The starting design is a nanobody (VHH) that sits with its CDR2 and CDR3 loops against a helix-hairpin-helix DNA-binding motif class 1 domain-containing protein from the candidate division Zixibacteria. Every structure and binding outcome here comes from computation, not measurement. Residues are numbered sequentially along each chain, not by an antibody scheme.

Target: MSNSQNENRSQDPEFRTSSIHQNPRKKKIDLNSASASELQLLPQIGPALSQRIIDYRKTKGKFQKIEDLMKVSGIGPKTFEKIKDLIIVK

Starting design: QVQLVETGGGSVQAGDSLTLSCAASERITDRFIVGWYRQVPGKEREPVAALYVLVEYTNYADSVEGRFTISRDNAKNTMYLRMSSLKPEDTAVYYCAALEILSPTRRVTYWGQGTQVTVSS

Predicted structure:
């Protein structure tokens, strides 16, 4: 997996593949209200990426749809696919 | 201080199922990844399964995908590893683990003492 590599998350459990286990009652994280700390509770989102998400919404305005997350530097299609079911835009 | 205690290990035959339990002495908060690791003598511990507590995202090693299921019972402060279609290569000591996501090191914060699983052919 190729991430934008300004932050290393080598201490998180590393796996070569995964399936998203869907649970209709699981909490989703709102991109527009979440703190940097709350964003880090998402897989593959470390301190650097969480801060870039915060900076993006401060400078470019609220996210309008979850796909807008891919406009944040370091978040590409592979990362988005892993977390798209864990996030929401309110 | 959280203590993790594994139970449910034992000796089984190839093809059998076995469920491991991990009881925590205190509530594991939403800011944790919980999981199972295993270790064969002479090798490093390797991750087997992980659960991001808040978002309930699960992740598995390739070698166990489709056969193992991690789950958690919030009311009992207990997590489980259901292992089906066991193979001799699943023989290992299995460790319960909890990692506090926001800790500065992001290393596993709490380890259990391990439980042996032996799968005979």
């Amino acid at each position: 997996m190729s991430n934008s590599q300004n932050e290393n998350r080598s201490q998180d459990p590393e796996f070569r593949t995964s399936s998203i286990h869907q649970n209709p009652r699981k909490k989703k994280i709102d991109l527009n209200s979440a703190s940097a700390s709350e964003l880090q509770l998402l897989p593959q989102i470390g301190p650097a990426l969480s801060q870039r998400i915060i900076d993006y919404r401060k400078t470019k305005g609220k996210f309008q749809k979850i796909e807008d997350l891919m406009k944040v530097s370091g978040i590409g299609p592979k990362t988005f696919e892993k977390i798209k079911d864990l996030i929401i835009v309110k | 201080q959280v203590q993790l205690v594994e139970t449910g290990g034992g000796s089984v035959q190839a093809g059998d199922s076995l469920t491991l339990s991990c009881a925590a002495s205190e509530r594991i908060t939403d800011r944790f990844i919980v999981g199972w690791y295993r270790q064969v003598p002479g090798k490093e511990r390797e991750p087997v399964a992980a659960l991001y507590v808040l978002v309930e995202y699960t992740n598995y090693a390739d070698s166990v995908e489709g056969r193992f299921t991690i789950s958690r019972d919030n009311a009992k402060n207990t997590m489980y590893l259901r292992m089906s279609s066991l193979k001799p290569e699943d023989t290992a000591v299995y460790y319960c683990a909890a990692l506090e996501i926001l800790s500065p090191t992001r290393r596993v914060t709490y380890w259990g003492q391990g439980t042996q699983v032996t799968v005979s052919s």

In CDR2, the binder's Tyr52, Leu54, Val55 and Tyr57 cover a largely nonpolar target patch that includes Ile29, Leu41, Pro43 and Leu86. CDR3 reaches target Ser37, Gln40 and Leu41. The framework rests against target Phe15, and its Asp62 forms a salt bridge with target Arg16. Each mutant carries replacements in the binder and is compared with the best design so far.

Does Glu56→Asp strengthen, weaken or preserve binding? It weakens it, by this estimate. In CDR2, Glu56 lies against target Lys26, whereas the mutant cannot be placed reliably. Aspartate keeps the charge but is one carbon shorter, so reach may matter.

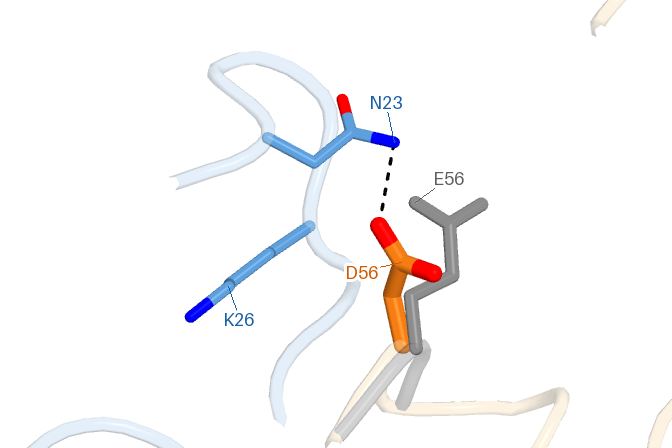
Glu56→Asp near target Asn23 and Lys26, with the old side chain gray, the new one orange and target residues blue. Throughout, dashed lines are the polar contacts of just the one model drawn; the text counts only contacts that most of the models share.

Would Ile33→Asn with Ile101→Met count as affinity maturation? No, predicted affinity erodes. Ile33 in CDR1 grazes target Asp12 and Pro13, while Ile101 in CDR3 meets target Leu41. The mutant's position is uncertain, and either the polar asparagine or the more flexible methionine could be responsible.

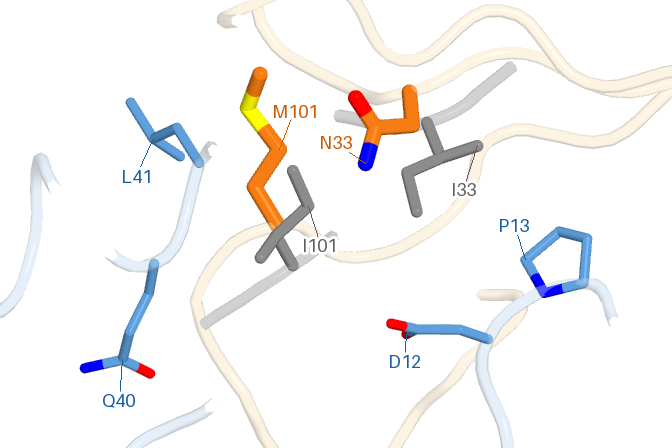
Ile33→Asn and Ile101→Met on the earlier pose, near target Asp12, Pro13, Gln40 and Leu41.

Does Glu56→His with Ile101→Leu damage the interface? Yes, binding is predicted to suffer, and no dependable pose emerges. Histidine removes the negative charge beside target Lys26, and leucine moves the side chain's branch point next to target Leu41. Either could loosen the fit.

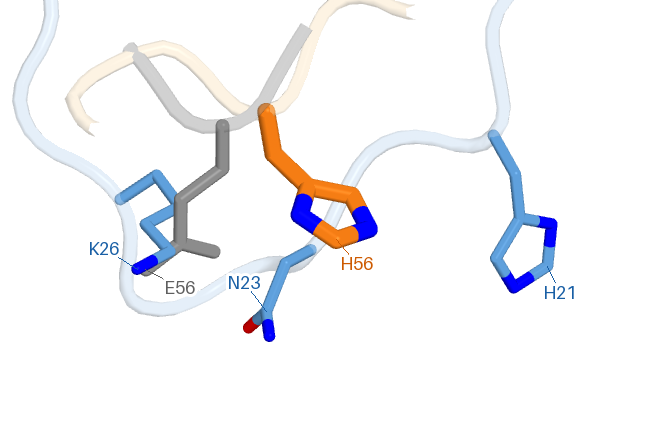
Glu56→His on the binder, near target His21, Asn23 and Lys26.

What is the best estimate for Arg107→Tyr? Predicted binding strengthens, and this becomes the best design so far. Arg107 in CDR3 touches target Gln11, but tyrosine finds no lasting partner, so the benefit may come from the accompanying shift in pose. Binder Tyr52 gains target Leu42, Ile101 gains target Ser37, and Pro104 gains target Ala36. Meanwhile, binder Arg31 loses its packing with target Leu41, and Leu102 leaves target Ser37 and Gln40.

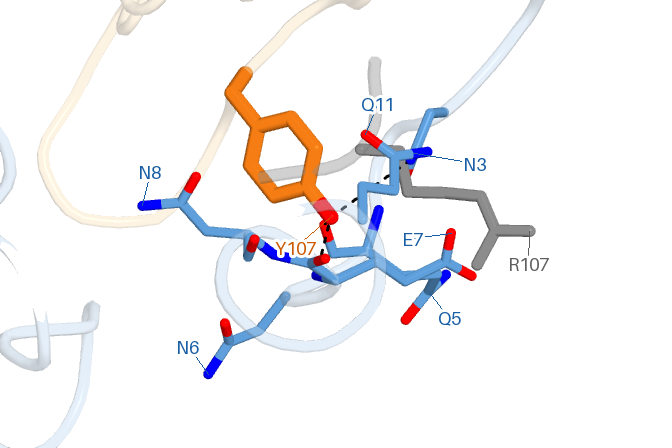
Arg107→Tyr, with the old binder on the new pose, near target Asn3, Glu7, Asn8 and Gln11.

Is Tyr57→Leu an affinity-maturing change? No, computed affinity falls sharply. The CDR2 tyrosine rests against target Pro43 and Leu86, and with leucine the binder has no clear placement. Aromatic rings stack well on proline, which suggests that being hydrophobic is not enough here.

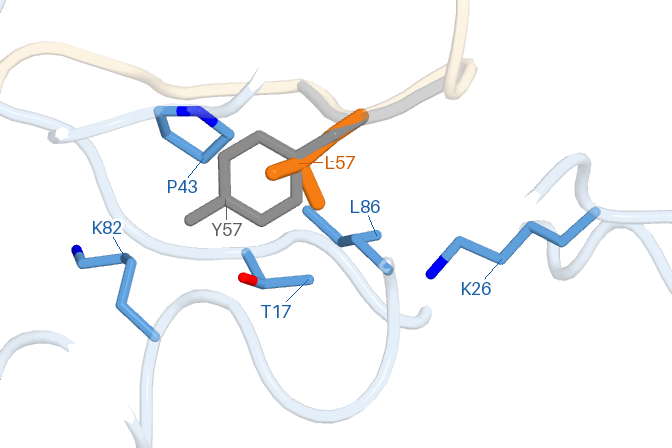
Tyr57→Leu on the earlier pose, near target Pro43, Lys82 and Leu86.

Do Thr58→Arg and Ser103→Gly together harm the interface? No, they are expected to benefit binding, and both are carried forward. Position 58 in CDR2 has no persistent target contact before or after. Position 103 in CDR3 keeps its backbone hydrogen bond to target Ser37, which needs no side chain. The pose shifts and binder Pro104 leaves target Ala36, but these contacts do not explain the gain.

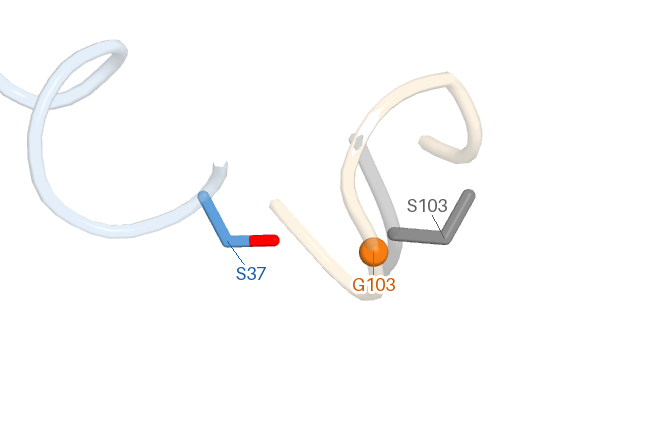
Ser103→Gly, with the old binder on the new pose, beside target Ser37.

Does Tyr57→Arg with Ile101→Leu strengthen, weaken or preserve binding? It weakens it greatly, by this estimate, leaving the pose unresolved. A flexible, charged chain replaces the ring against target Pro43 and Leu86, probably a poor match for them. Leucine also reshapes the side chain that meets target Ser37 and Leu41, so the cause may be shared.

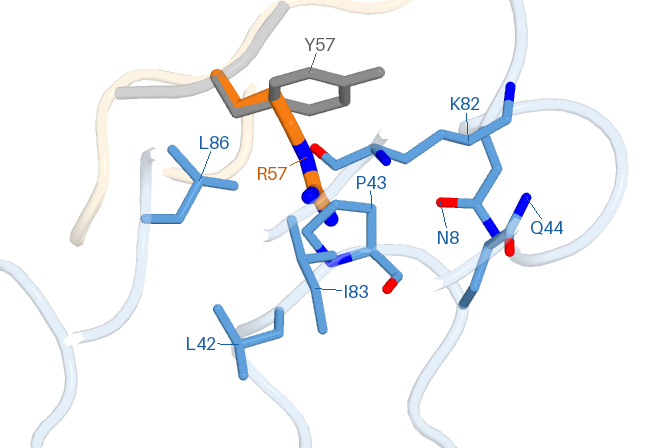
Tyr57→Arg on the earlier pose, near target Pro43, Gln44, Lys82 and Leu86.

Would Ala50→Asn with Val55→Gln mature affinity? No, modelled affinity drops steeply, and the mutant finds no convincing pose. In CDR2, Ala50 has no regular target partner by now, but Val55 nestles against target Ile29 and Leu86. Those nonpolar side chains offer glutamine no hydrogen bonds, a plausible cost, though asparagine may contribute too.

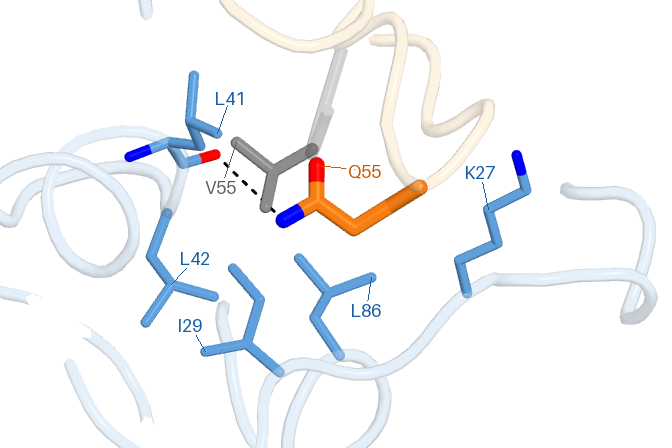
Val55→Gln near target Ile29, Leu41, Leu42 and Leu86.

Is the interface damaged by Phe32→Gly with Val55→Leu? Yes, predicted binding suffers badly, and the binder's placement becomes doubtful. Phe32 only brushes target Leu41, but losing its ring could loosen CDR1. Leucine stays nonpolar, yet may fit target Ile29 and Leu86 less neatly than valine.

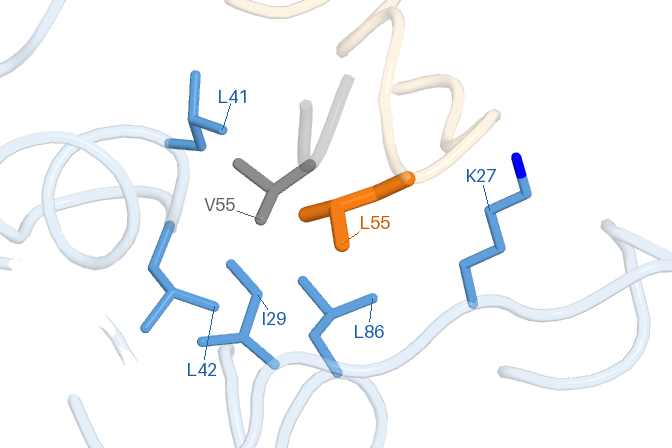
Val55→Leu near target Ile29, Leu41, Leu42 and Leu86.

How is binding expected to respond to Ile33→Tyr with Pro104→Gln? It weakens severely in the prediction, with no trustworthy pose. Ile33 now skims target Gln40, to which the backbone of Pro104 makes a hydrogen bond. Tyrosine may crowd that spot, or losing proline's rigidity may unsettle CDR3.

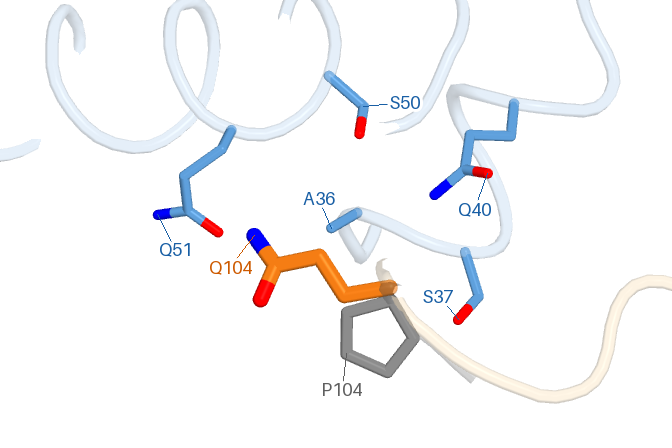
Pro104→Gln on the earlier pose, near target Ala36, Ser37 and Gln40.

Would Leu99→Glu with Tyr107→Arg be considered affinity-maturing? Yes, predicted affinity rises greatly, making this the best design so far. The pose shifts, and the restored arginine hydrogen-bonds to target Gln40, where tyrosine had no stable contact. Neither leucine nor glutamate at 99 engages the target consistently. Since tyrosine outperforms arginine in the starting design, arginine's value seems to depend on its surroundings, perhaps including Glu99, and neither replacement can take sole credit.

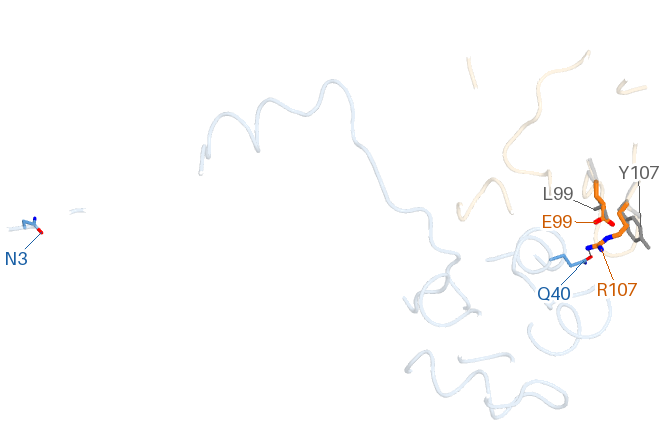
Leu99→Glu and Tyr107→Arg, with target Asn3 and Gln40.

Does Tyr57→Phe with Ile101→Arg hurt the interface? Yes, computed binding suffers heavily. Phenylalanine keeps tyrosine's contacts with target Pro43, Lys82 and Leu86. Arginine, however, trades target Ser37 and Leu41 for Gln40, and in the shifted pose binder Gly103 loses its hydrogen bond to target Ser37. That points toward position 101, though the missing tyrosine hydroxyl may also count.

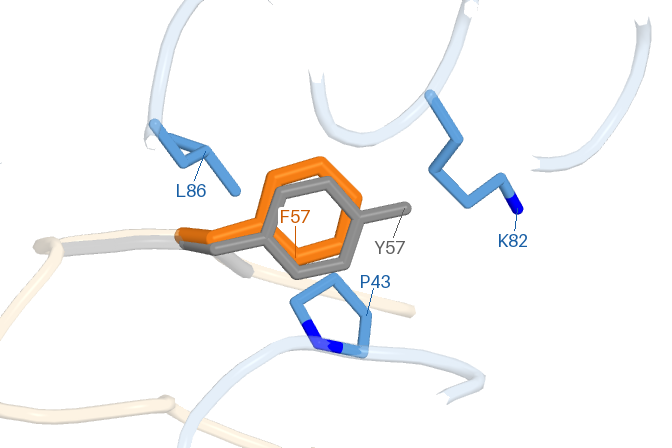
Tyr57→Phe, with the old binder on the new pose, near target Pro43, Lys82 and Leu86.

Does Tyr57→Trp with Arg107→Val strengthen, weaken or preserve binding? It weakens it greatly, by this estimate. As the pose moves, the larger ring keeps target Pro43 and Leu86 but loses Lys82. Valine's side chain cannot hydrogen-bond and only grazes target Gln40. Both losses may matter.

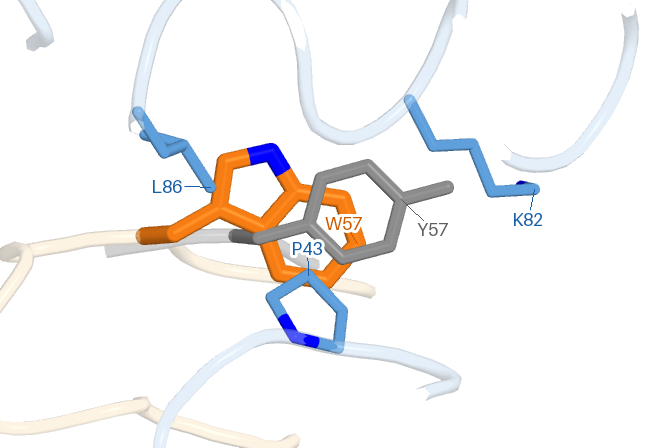
Tyr57→Trp near target Pro43, Lys82 and Leu86.

Does affinity mature with Asp30→Glu and Val55→Ile? No, it is predicted to erode. Asp30 in CDR1 forms a salt bridge with target Lys27, but in the altered pose the longer glutamate loses it and merely brushes target Leu41. Isoleucine keeps target Ile29 and Leu86 and adds Leu42, apparently without making up for the loss.

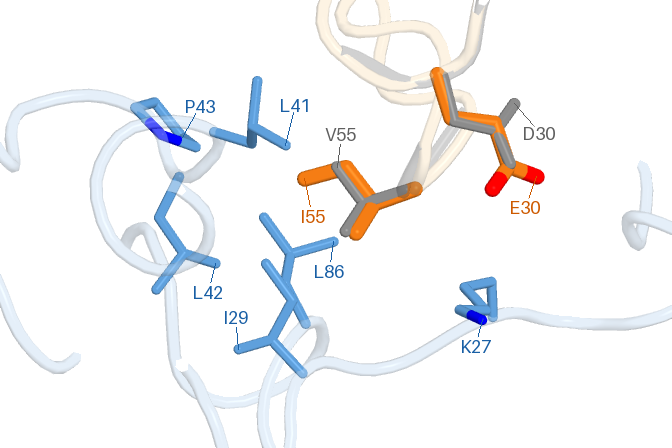
Asp30→Glu and Val55→Ile, with the old binder on the new pose, near target Lys27, Ile29, Leu42 and Leu86.

Would Arg31→Leu with Phe32→Leu damage the interface? Yes, modelled binding suffers greatly, and no reliable arrangement is found. Both original residues touch target Leu41 only lightly, so direct contacts explain little. They may instead support the shape of CDR1.

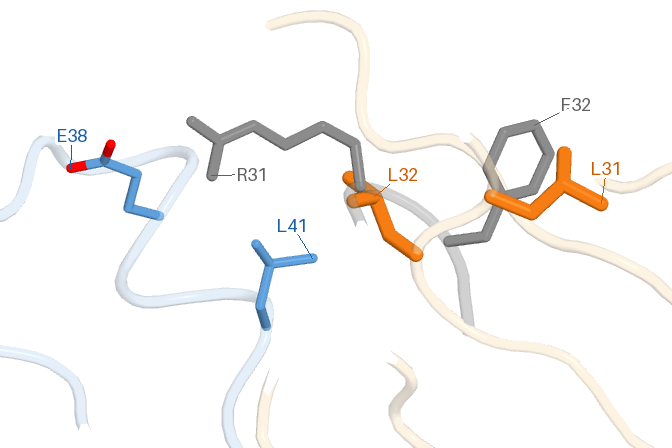
Arg31→Leu and Phe32→Leu on the earlier pose, near target Glu38 and Leu41.

What does the estimate say of Asp30→Asn with Val55→Phe? Predicted binding weakens. Neutral asparagine gives up the salt bridge to target Lys27 for a glancing touch on Leu41. Phenylalanine retains target Ile29 and Leu86 and spreads onto Lys27, Leu41 and Leu42. The pose shifts, with binder Arg107 gaining target Pro47 and binder Tyr52 losing target Leu42. Wider contact apparently does not offset the lost charge pair, or the ring may itself be too bulky.

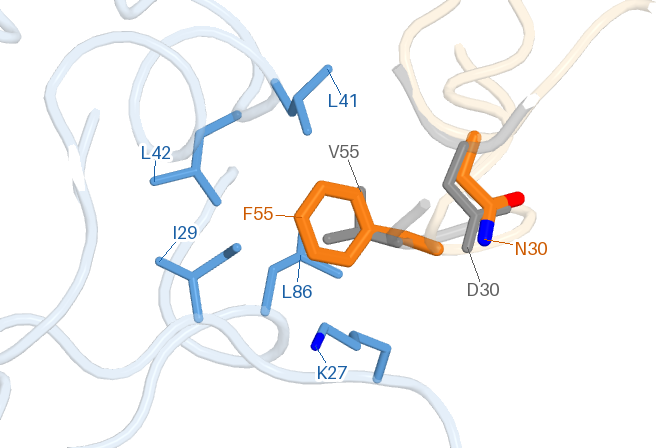
Asp30→Asn and Val55→Phe near target Lys27, Ile29, Leu41, Leu42 and Leu86.

Is Ile33→Tyr with Gly103→Tyr an affinity-maturing pair? No, predicted affinity falls a long way, and the pose is uncertain. Gly103 brings its backbone close enough to hydrogen-bond with target Ser37, so a large ring may not fit. Tyrosine at 33, beside target Gln40, also appears in an earlier weakened mutant and could be responsible instead.

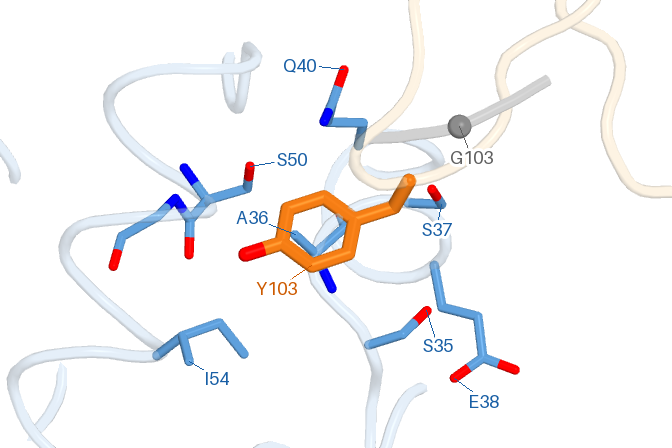
Gly103→Tyr on the earlier pose, near target Ala36, Ser37, Glu38 and Gln40.

Do Arg31→Ser and Pro104→Gly impair the interface? Yes, binding is expected to suffer. Serine keeps the faint contact with target Leu41, and glycine keeps the backbone hydrogen bond to target Gln40. But the pose shifts, and although binder Ile101 gains target Gln40, Gly103 loses its bond to target Ser37. Two adjacent glycines may leave CDR3 too flexible, though serine's effect cannot be separated.

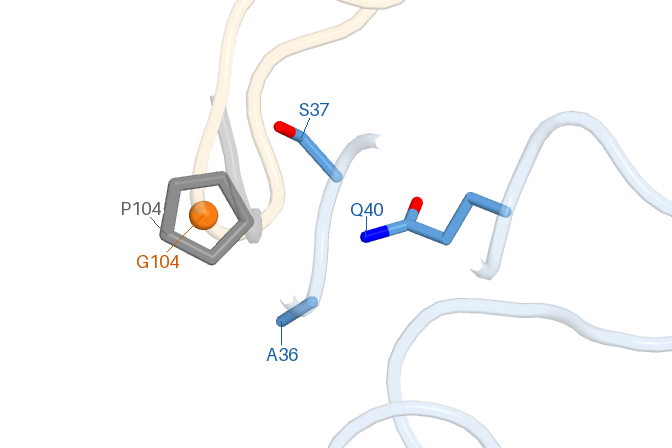
Pro104→Gly near target Ala36, Ser37 and Gln40.

The best design overall is the mutant from Leu99→Glu with Tyr107→Arg. It differs from the start by Thr58→Arg, Leu99→Glu and Ser103→Gly, has a confidently modelled interface, and is predicted to bind far better.

Final design: QVQLVETGGGSVQAGDSLTLSCAASERITDRFIVGWYRQVPGKEREPVAALYVLVEYRNYADSVEGRFTISRDNAKNTMYLRMSSLKPEDTAVYYCAAEEILGPTRRVTYWGQGTQVTVSS

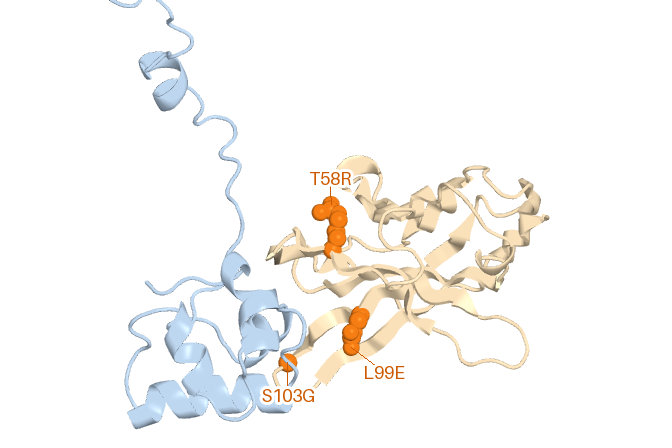
The final complex, with the target pale blue, the binder pale orange and side chains that differ from the start as orange spheres.

For this target, the predictions favor a CDR2 whose aromatic and aliphatic side chains cover the nonpolar patch. That means Tyr52 against target Leu42 and Pro43, Leu54 against target Lys27, Ile29 and Leu41, compact Val55 against target Ile29 and Leu86, and Tyr57 against target Pro43, Lys82 and Leu86. At the edge, they favor short, acidic Asp30 paired with target Lys27. In CDR3, they favor branched, nonpolar Ile101 against target Ser37 and Leu41, with small Gly103 and rigid Pro104 making backbone hydrogen bonds to target Ser37 and Gln40. Arg107 also bonds to target Gln40, in a design that carries Glu99 and Arg58.

The predictions discourage losing the ring at binder position 57 or shortening Glu56. With less certainty, because these replacements come in pairs, they also discourage larger or polar residues at 55, substitutes for Ile101, bulk at 103, flexibility at 104, and changes to CDR1 positions 30 through 33.